The starting design is a 64-residue helical minibinder modelled against the R.RsaI endonuclease, or possibly one domain of it. All the structures and binding effects described here come from prediction, with no laboratory measurement behind them.

Target: MTTDKSKQDVLSWNVKRIATALKITPEEVRQYFTDGRRVSFVLERRLASEVLLGKITGDEGAGYDIVDKDGHKWEVRSITKDGIYFSPSYMVGSGRKFNEEGFLKKLKEVEGYIAADVESFPDVPFWMVPSMQVLRWWKSGKLGTITKVSRKTALKLLNP

Starting design: SPSRKDLILYIETAIMIYGTLLDRYEEAAAEGSKEAKKKAKEYKRKRKDAKKILKELEKALANQ

Predicted structure:
């Protein structure tokens, strides 16, 4: 029986070293790391190798981002100024529609979601949220109508 | 020194960061900023150079 509570830890980056190595400014470093669409590349790789001791899936369209050392599947999501979605990536974005059946199916397929507050860069807190916890939030109406919540609401849910 | 796998990850990360900055500067250049146009050229070159290095590293790994 897996725990149904979130676990918190922090991923940190050295802004000066990154800026120097890439010959870019510290502000340009922050621009990348707070871009919710792009930051997943580095975020997923550090989570996979350093936290989950597993691997990224490798192929686009796999339907989950990381397989951990025990074979469990995880979705990675960024908390940005605009909040976070707790749903499959194909349902997120302009012109996309939420589908509850697909959302619930994903919860059965994955161990959970990893939510990372990229707005706190360079020290990015993250939470491993079991699927059962996401389901409990959904059933109690805490994820709105499409699983999108504001950053303030997300941080409140992750730090009860 | 870093392994070839570590260098590949570093270069892939650089490609992503340069690509993100390129996209942002191209957007600003389309709005008329000449400074952004110069930055876009700079990041386009950096990204191209990083992709070239990645191909060489992947080649070297495949030949081991």
């Amino acid at each position: 029986m897996t725990t149904d509570k979130s676990k918190q830890d922090v991923l940190s980056w050295n802004v000066k070293r990154i800026a120097t190595a890439l010959k870019i400014t510290p502000e340009e470093v922050r621009q990348y790391f707070t871009d919710g669409r792009r930051v997943s590349f580095v975020l997923e790789r550090r989570l996979a190798s350093e936290v989950l001791l597993g691997k990224i899936t490798g192929d686009e369209g796999a339907g989950y981002d990381i397989v951990d050392k025990d074979g469990h599947k995880w979705e990675v999501r960024s908390i940005t100024k605009d909040g976070i979605y707790f749903s499959p990536s194909y349902m997120v974005g302009s012109g996309r529609k939420f589908n509850e059946e697909g959302f619930l199916k994903k919860l059965k397929e994955v161990e959970g979601y990893i939510a990372a507050d990229v707005e706190s860069f360079p020290d990015v807190p993250f939470w491993m949220v079991p699927s059962m916890q996401v389901l409990r939030w959904w059933k109690s109406g805490k994820l709105g109508t499409i699983t999108k919540v504001s950053r303030k609401t997300a941080l409140k849910l992750l730090n009860p | 020194s870093p392994s070839r796998k570590d260098l590949i990850l570093y270069i892939e990360t650089a490609i992503m960061i340069y690509g993100t900055l390129l996209d942002r500067y191209e957007e600003a250049a389309a709005e008329g900023s000449k400074e952004a146009k110069k930055k876009a050229k700079e990041y386009k070159r950096k990204r191209k150079d990083a992709k070239k290095i990645l191909k060489e590293l992947e080649k070297a790994l495949a030949n081991q």

The binder's first helix makes most of the contacts. Its Y10 and Y18 hydrogen-bond to the target backbone at A21 and L22, its E12 and M16 rest on target F41, and its I17 lies against target L22 and Y32. Further along, binder T20 and D23 engage target R38, while L21, R24 and Y25 meet the stretch around target E28 and Q31. The second helix adds Y43 beside target E28 and K46 at the backbone of target L22 and K23.

Every edit is to the binder. Each mutant is built from and compared with the reference, the best design so far, which changes only when a mutant beats it.

## Mutant 1: E12W/T13V

Binder E12 lies against target F41, and T13 grazes target F41 and V42. The pair of edits is predicted to impair binding, and the mutant has no reliable placement on the target. Tryptophan may be too bulky here, or position 13 may miss its hydroxyl; the two effects cannot be separated.

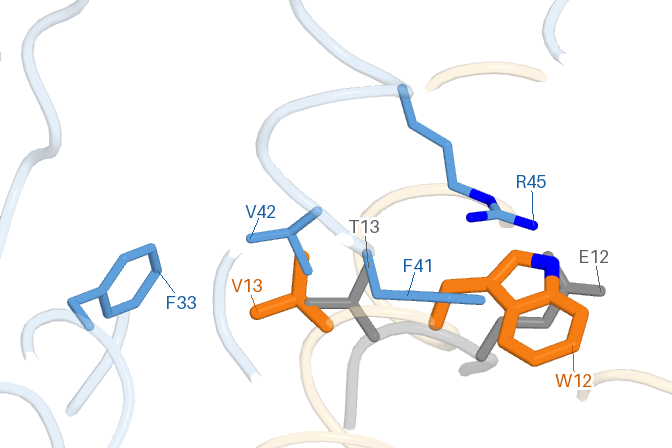
T13V and E12W near target F33, F41, V42 and R45, with old side chains in gray, new ones in orange and target residues in blue. Each close-up shows one of several predicted models, with close polar atoms joined by dashes; the text goes by what most predictions agree on, which may be fewer bonds.

## Mutant 2: D23N

Binder D23 forms a salt bridge with target R38. Replacing it with asparagine comes out behind in the prediction, with no dependable pose. Asparagine is nearly the same size as aspartate but neutral, so the charge is probably what matters.

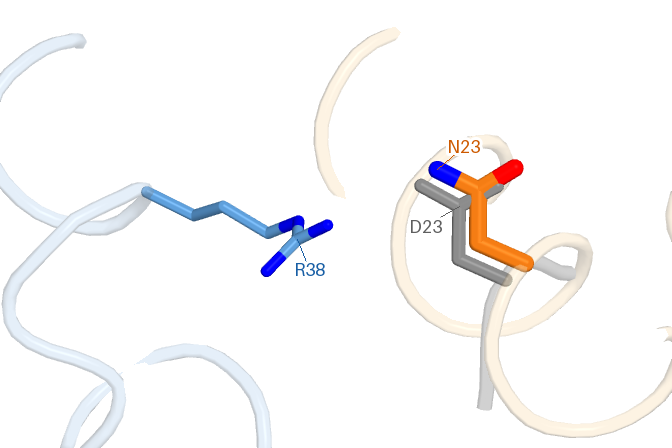
D23N beside target R38.

## Mutant 3: L9R/Y18E/T20K/D23E

Binder L9 brushes target R45, Y18 holds target L22, T20 sits among target Y32, D35 and R38, and D23 pairs with that same arginine. This set is predicted to impair binding severely, and its position on the target becomes uncertain. Two new positive charges land near target arginines and an acid replaces the ring on L22, so there are several plausible culprits.

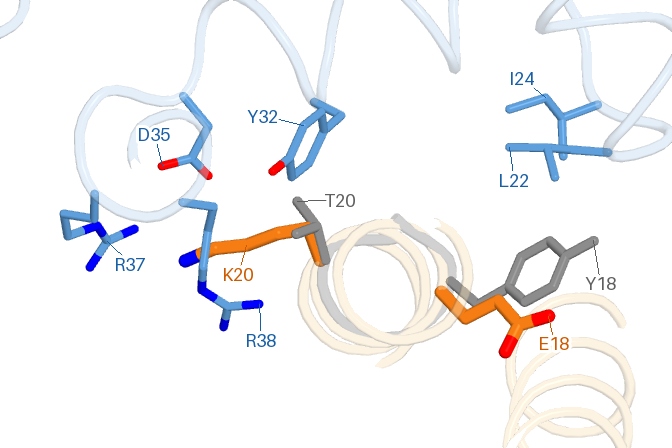
T20K and Y18E, laid onto the reference pose, with target L22, Y32, D35 and R38.

## Mutant 4: T13L/L21F/K39D/Y43I

Binder T13 lies at the edge of target F41 and V42, and L21 rests on target I24, E28 and Q31. On the second helix, K39 skims target E28 and Y43 hydrogen-bonds to it. The mutant falls far behind in the prediction and finds no convincing pose. It loses the tyrosine's hydroxyl, puts an acid near E28 and enlarges two side chains facing the target, any of which could contribute.

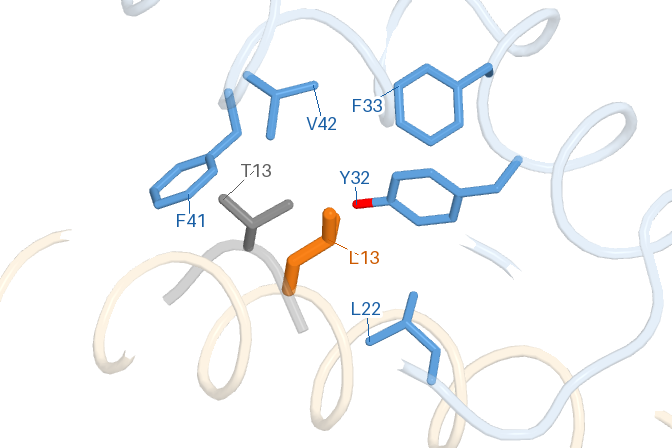
T13L among target L22, Y32, F33, F41 and V42.

## Mutant 5: T20N/R24W/I53T/E58K

Binder T20 hydrogen-bonds to target R38, and R24 to target Q31. I53 and E58, on the second helix, have no lasting contact with the target. Together the edits are predicted to improve binding, and this mutant becomes the reference.

Both hydrogen bonds disappear, but N20 still nestles against target Y32, D35 and R38, and W24 lies on target Q31. Binder M16 gains contact with target Y32 and R38, while Y18 stops leaning on target L22. Better packing may outweigh the lost bonds, though no single edit can take the credit.

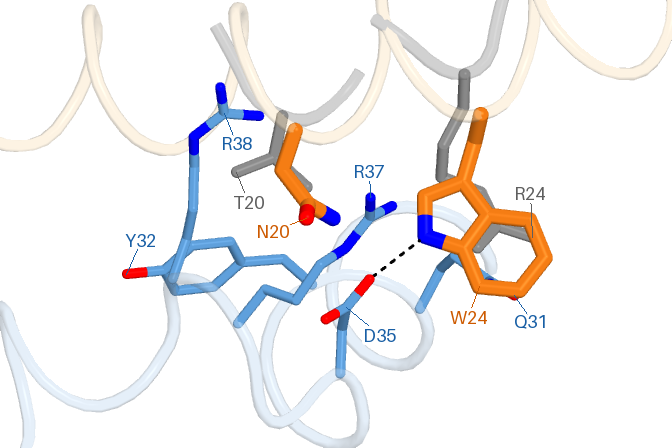
T20N and R24W with target Q31, Y32, D35, R37 and R38.

## Mutant 6: K46R

In the reference, binder K46 hydrogen-bonds to the backbone of target K23. Arginine comes out ahead in the prediction and is carried forward. It reaches the backbone of both L22 and K23, although binder M16 loses touch with target Y32. Arginine's broad, hydrogen-rich tip probably suits neighbouring backbone carbonyls while the binder sits this way.

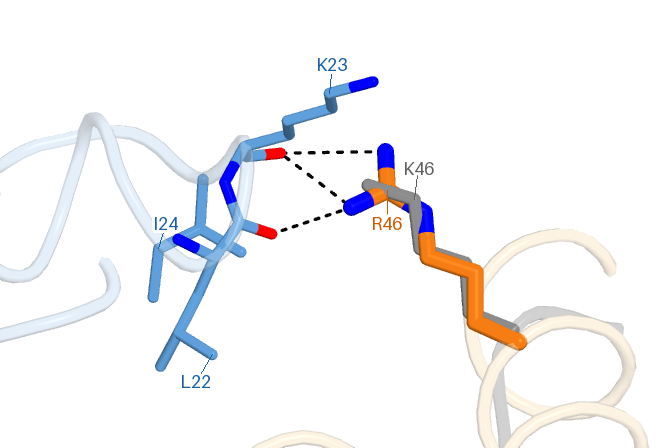
K46R beside target L22, K23 and I24.

## Mutant 7: A29K/R46K

Binder A29 makes no persistent contact, and R46 holds the backbone of target L22 and K23. The prediction puts this mutant far ahead, making it the new reference.

The binder shifts. The restored K46 now forms a salt bridge with target E28, binder D6 pairs with target R17, and E12 reaches target R45. Binder Y10 gives up its backbone bond to target A21 and its contact with L22, and picks up I18. M16 leaves target F41 and sits in a pocket of Y32, F33, R38, V39 and V42.

The new seating probably explains the gain. Only A29K distinguishes this design from mutant 5, so that edit matters, yet K29 has no regular contact with the target. The contacts do not explain how it acts.

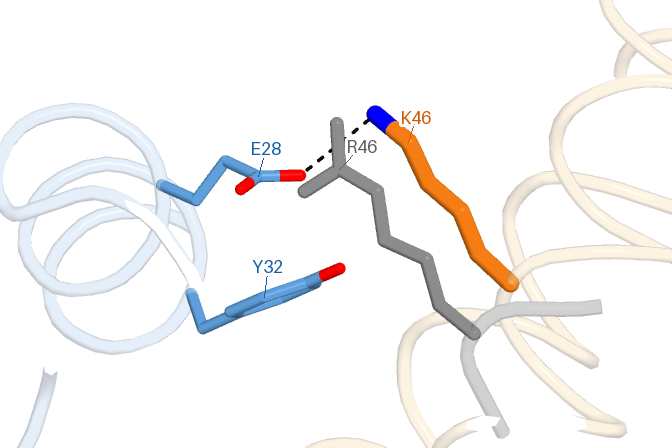
R46K with target E28 and Y32, the old binder laid onto the new pose.

## Mutant 8: M16L/I17D/D23E/K46Q

Binder M16 fills its largely hydrophobic pocket, I17 rests on target Y32, and D23 and K46 pair with target R38 and E28. A large loss of binding is predicted, with no trustworthy pose. The edits reshape the pocket residue, push a charge against an aromatic ring, lengthen one salt-bridge partner and neutralize another, so the blame cannot be assigned.

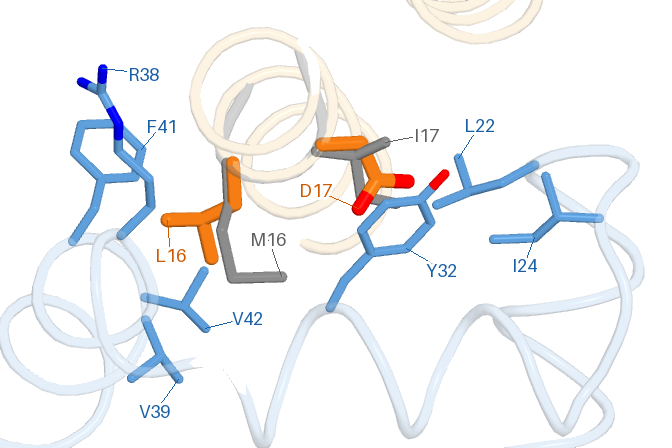
M16L and I17D, laid onto the reference pose, with target L22, Y32, R38, V39, F41 and V42.

## Mutant 9: A14S/K46R

Binder A14 just reaches target L22, and K46 pairs with target E28. This combination comes out far behind in the prediction.

S14 keeps the light contact, but R46 returns to the backbone of target L22 and K23. The binder slides toward its earlier seating, regaining the old Y10 and M16 contacts and losing the D6 bridge to target R17. Arginine may favor that older arrangement, which would explain why it helped in mutant 6, although A14S could also contribute.

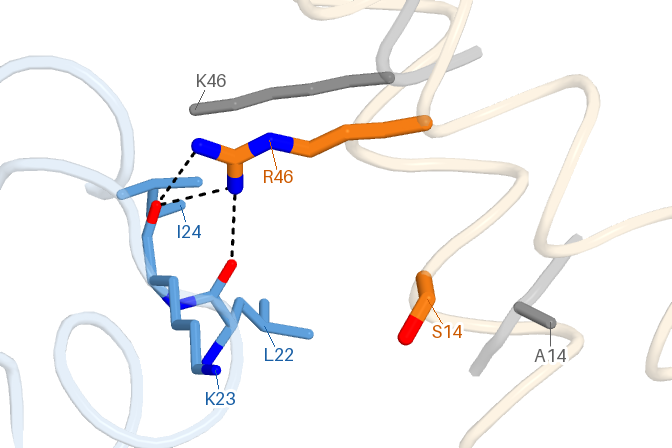
K46R and A14S with target L22, K23 and I24, the old binder laid onto the new pose.

## Mutant 10: E12L

Binder E12 lies across target F41 and R45. Leucine leaves predicted binding about the same, so the reference stays. L12 touches the same residues, suggesting that this position supplies surface contact and has little need of its charge.

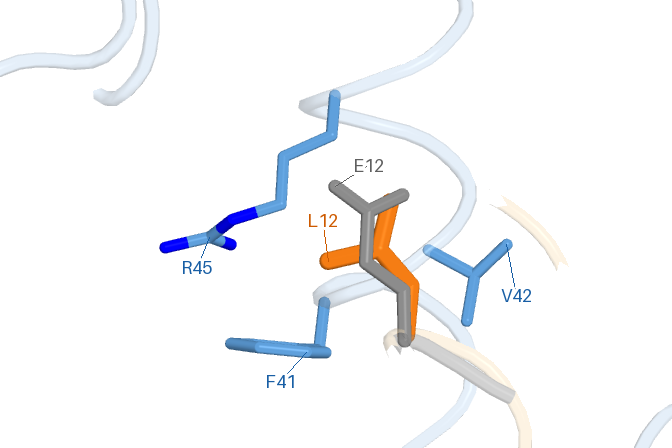
E12L against target F41, V42 and R45.

## Mutant 11: N20Y

Binder N20 hydrogen-bonds to the backbone of target Y32 and sits against Y32 and R38. Tyrosine is predicted to impair binding greatly.

Y20 makes hydrogen bonds of its own, to target Q31 and D35, but the binder moves. D6 loses target R17 and Y10 loses target I18 and A21, while older contacts such as M16 on target F41 return. The ring seems too large for the reference seating, so local gains come at a cost further along the helix.

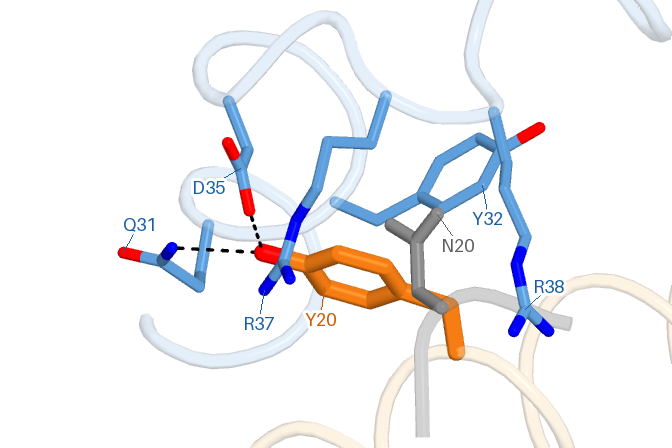
N20Y among target Q31, Y32, D35, R37 and R38.

## Mutant 12: E12N/N20L

Binder E12 touches target F41 and R45, and N20 bonds to the backbone of target Y32. The mutant comes out roughly level in the prediction and is not kept. N12 retains its position's contacts, and L20 fits against target Y32, D35 and R38 without the hydrogen bond. Binder K5 and L9 also pick up target E50 and R46, respectively. Size appears to matter more than polarity at position 20.

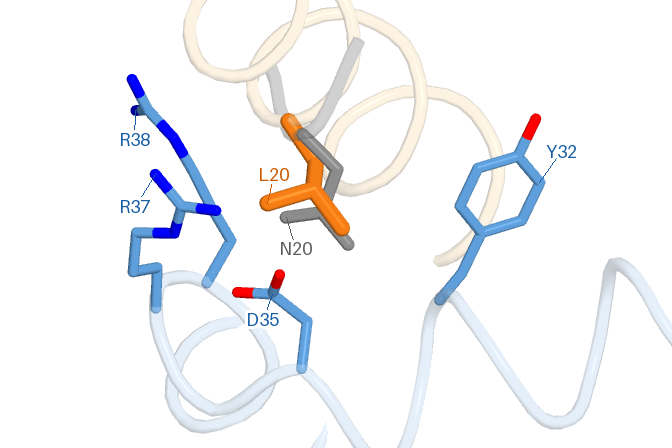
N20L with target Y32, D35, R37 and R38.

## Mutant 13: L9D/E12N/N20L/W24R

The previous pair, at target F41 and Y32, returns with two more edits. Binder L9 rests on target W13, and W24 covers target Q31, Y32 and D35, hydrogen-bonding to D35. Predicted binding hardly changes, and the reference stands.

Binder D9 hydrogen-bonds to target W13, and K5 pairs with target E50 while approaching the like charge of target R46. Binder R24 makes a similar trade, bridging to target D35 but coming close to target R37. These gains and penalties may roughly cancel.

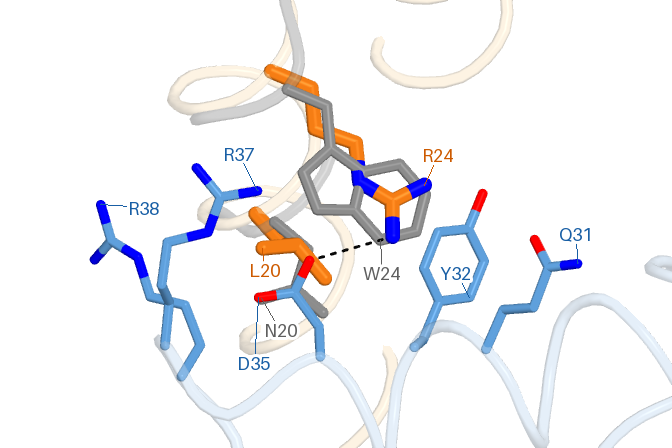
W24R and N20L with target Q31, Y32, D35, R37 and R38.

## Mutant 14: I15L/E27S

Binder I15 leans on target F41, and E27 forms a salt bridge with target R37. The prediction shows essentially no change, so neither edit is carried forward. L15 keeps the contact with F41, while S27 no longer engages the target. The bridge to R37 seems dispensable, perhaps because it lies at the rim, where water competes for the charges.

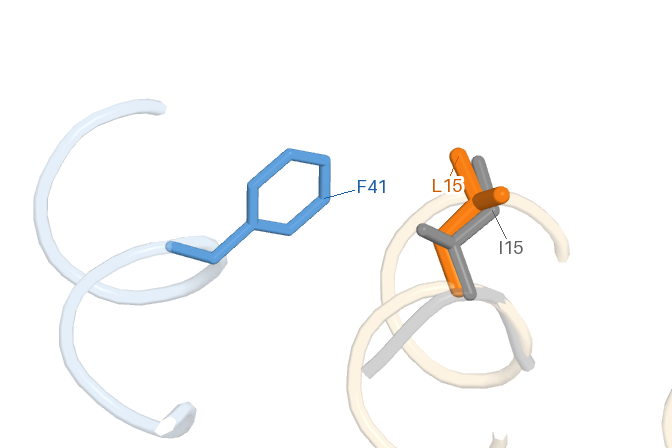
I15L against target F41.

## Mutant 15: I17V/D23N

Binder I17 sits on target Y32, and D23 lies along target R37 while pairing with R38. These modest changes are predicted to impair binding sharply, leaving no reliable pose. D23N was already unfavorable alone in the starting design, so the lost charge is the leading suspect. The shorter valine may also loosen the contact with Y32.

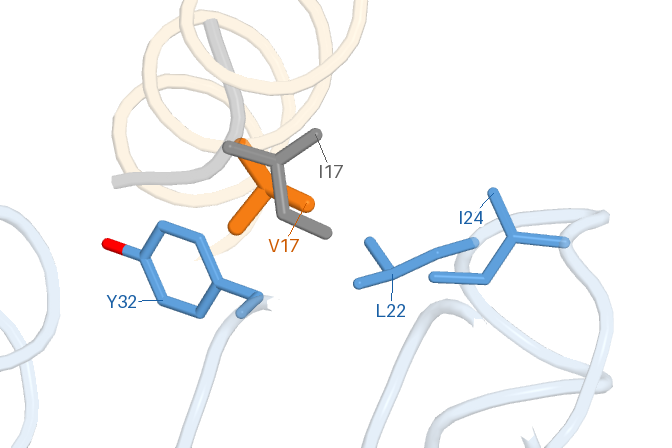
I17V near target L22, I24 and Y32.

## Mutant 16: L9Y/E12Y/M16V/L21R

Binder L9 contacts target W13, E12 contacts target F41 and R45, M16 occupies its pocket, and L21 rests on target Y32. The mutant lands far behind in the prediction.

It also binds elsewhere in the model. Binder Y9 meets target D9, V51 and F126, Y12 meets target M128, V16 lies against target W74, M128 and P130, and R21 pairs with target E111. Shortening M16 and putting a charge at position 21 plausibly spoil the original fit, though neither edit is isolated.

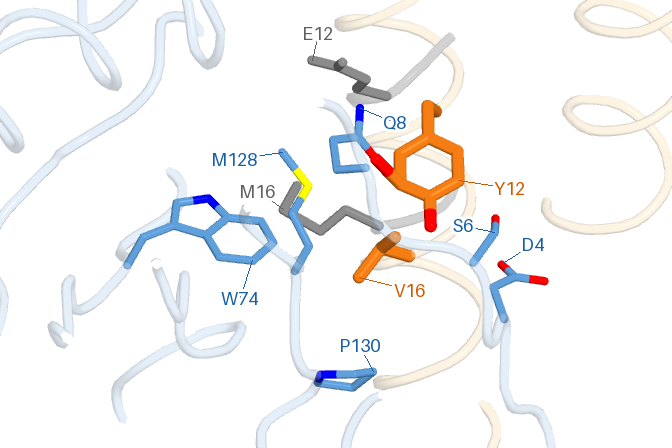
M16V and E12Y with target W74, M128 and P130, the old binder laid onto the new pose.

## Mutant 17: D6E

Binder D6 forms a salt bridge with target R17. Glutamate comes out about even in the prediction, and D6 stays. The bridge survives, probably because the flexible arginine can accommodate a longer partner.

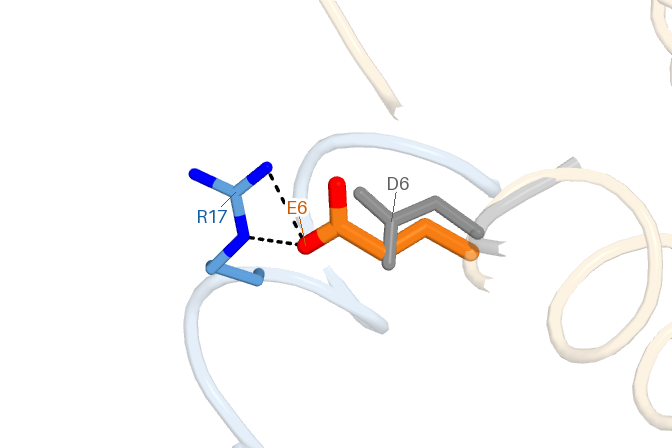
D6E beside target R17.

## Mutant 18: L9Y/N20K/D23E/E27Y

Binder L9 touches target W13, N20 sits between target Y32 and R38, and D23 and E27 pair with target R38 and R37. Predicted binding is greatly impaired, and no clear pose emerges. Adding a lysine while removing an acid probably suits these arginines poorly. Glutamate at 23 may also have the wrong reach, though it has only been tried alongside other edits.

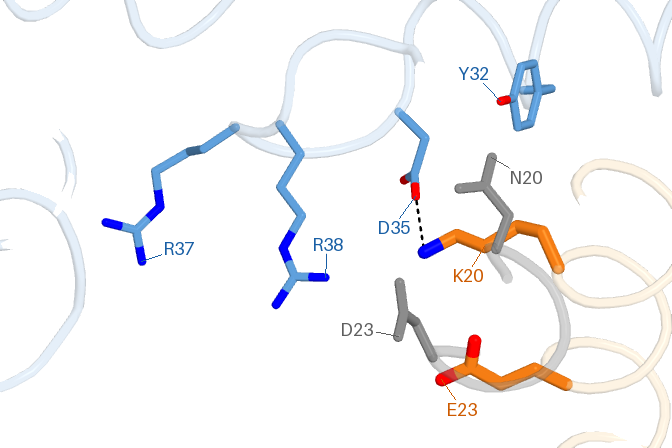
N20K and D23E with target Y32, D35, R37 and R38.

## Mutant 19: L9M/A14S/T53E/L57F

Binder L9 lies on target W13. The other positions surround target L22, with T53 resting against it and A14 and L57 only grazing it. The prediction places this mutant far behind, without a credible pose. Added charge, polarity and bulk around that leucine may disturb the fit. A14S also appeared in mutant 9, but was never tested alone.

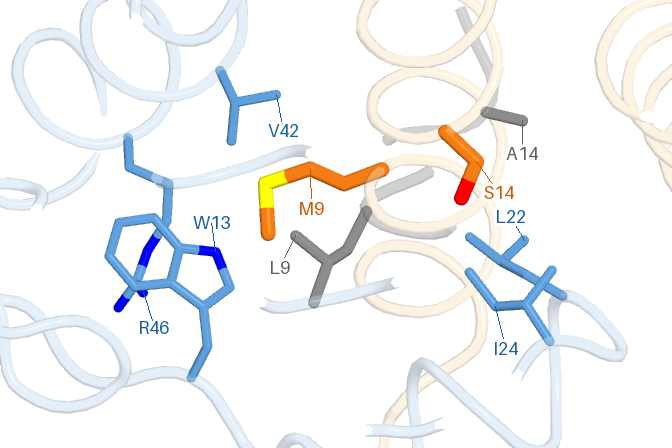
L9M and A14S, laid onto the reference pose, with target W13, L22, I24, V42 and R46.

## What the target wants

The best design is mutant 7, which carries T20N/R24W/A29K/I53T/E58K relative to the start. It is predicted to bind far better than the starting design, and its interface is modelled with confidence.

Final design: SPSRKDLILYIETAIMIYGNLLDWYEEAKAEGSKEAKKKAKEYKRKRKDAKKTLKELKKALANQ

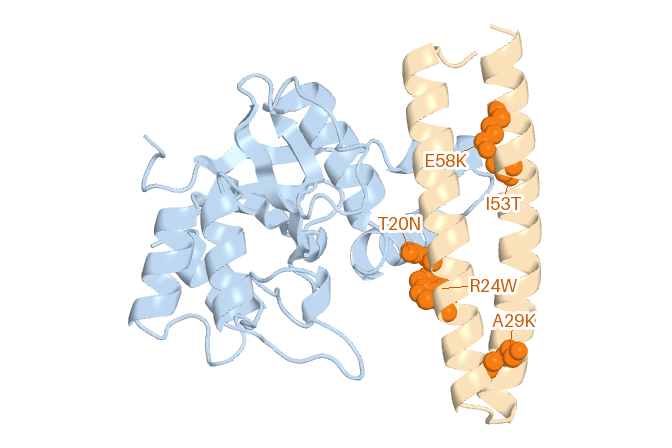
The final complex, with the target in pale blue, the binder in pale orange and side chains that differ from the start as orange spheres.

The predictions favor a helix with a hydrophobic middle and well-placed charges around it. Binder M16 fills the pocket by target Y32, F33, V39 and V42, I17 and L21 cover target Y32, and Y10 rests on target R17, I18 and A21. Positions 16, 17 and 21 changed only in combinations, but all of those fared much worse. Position 20 suits a medium side chain such as asparagine or leucine.

Among the charges, binder D23 opposite target R38 has the clearest support. The favored seating also has an acid of either length at 6 facing target R17 and a lysine at 46 facing target E28, and it appeared with the help of K29, away from the interface. There is more freedom at the edges: leucine or asparagine at 12, leucine at 15, aspartate at 9, arginine at 24 and serine at 27 all occur in mutants with little predicted change.

The predictions argue against neutralizing D23 or putting a ring as large as tyrosine at 20. Less directly, they disfavor lysine at 20, charges against target L22 or Y32, and arginine at 46 in the final seating. Above all, they favor edits that preserve the placement of the whole helix, since a new hydrogen bond can cost more than it brings if the binder has to move to make it.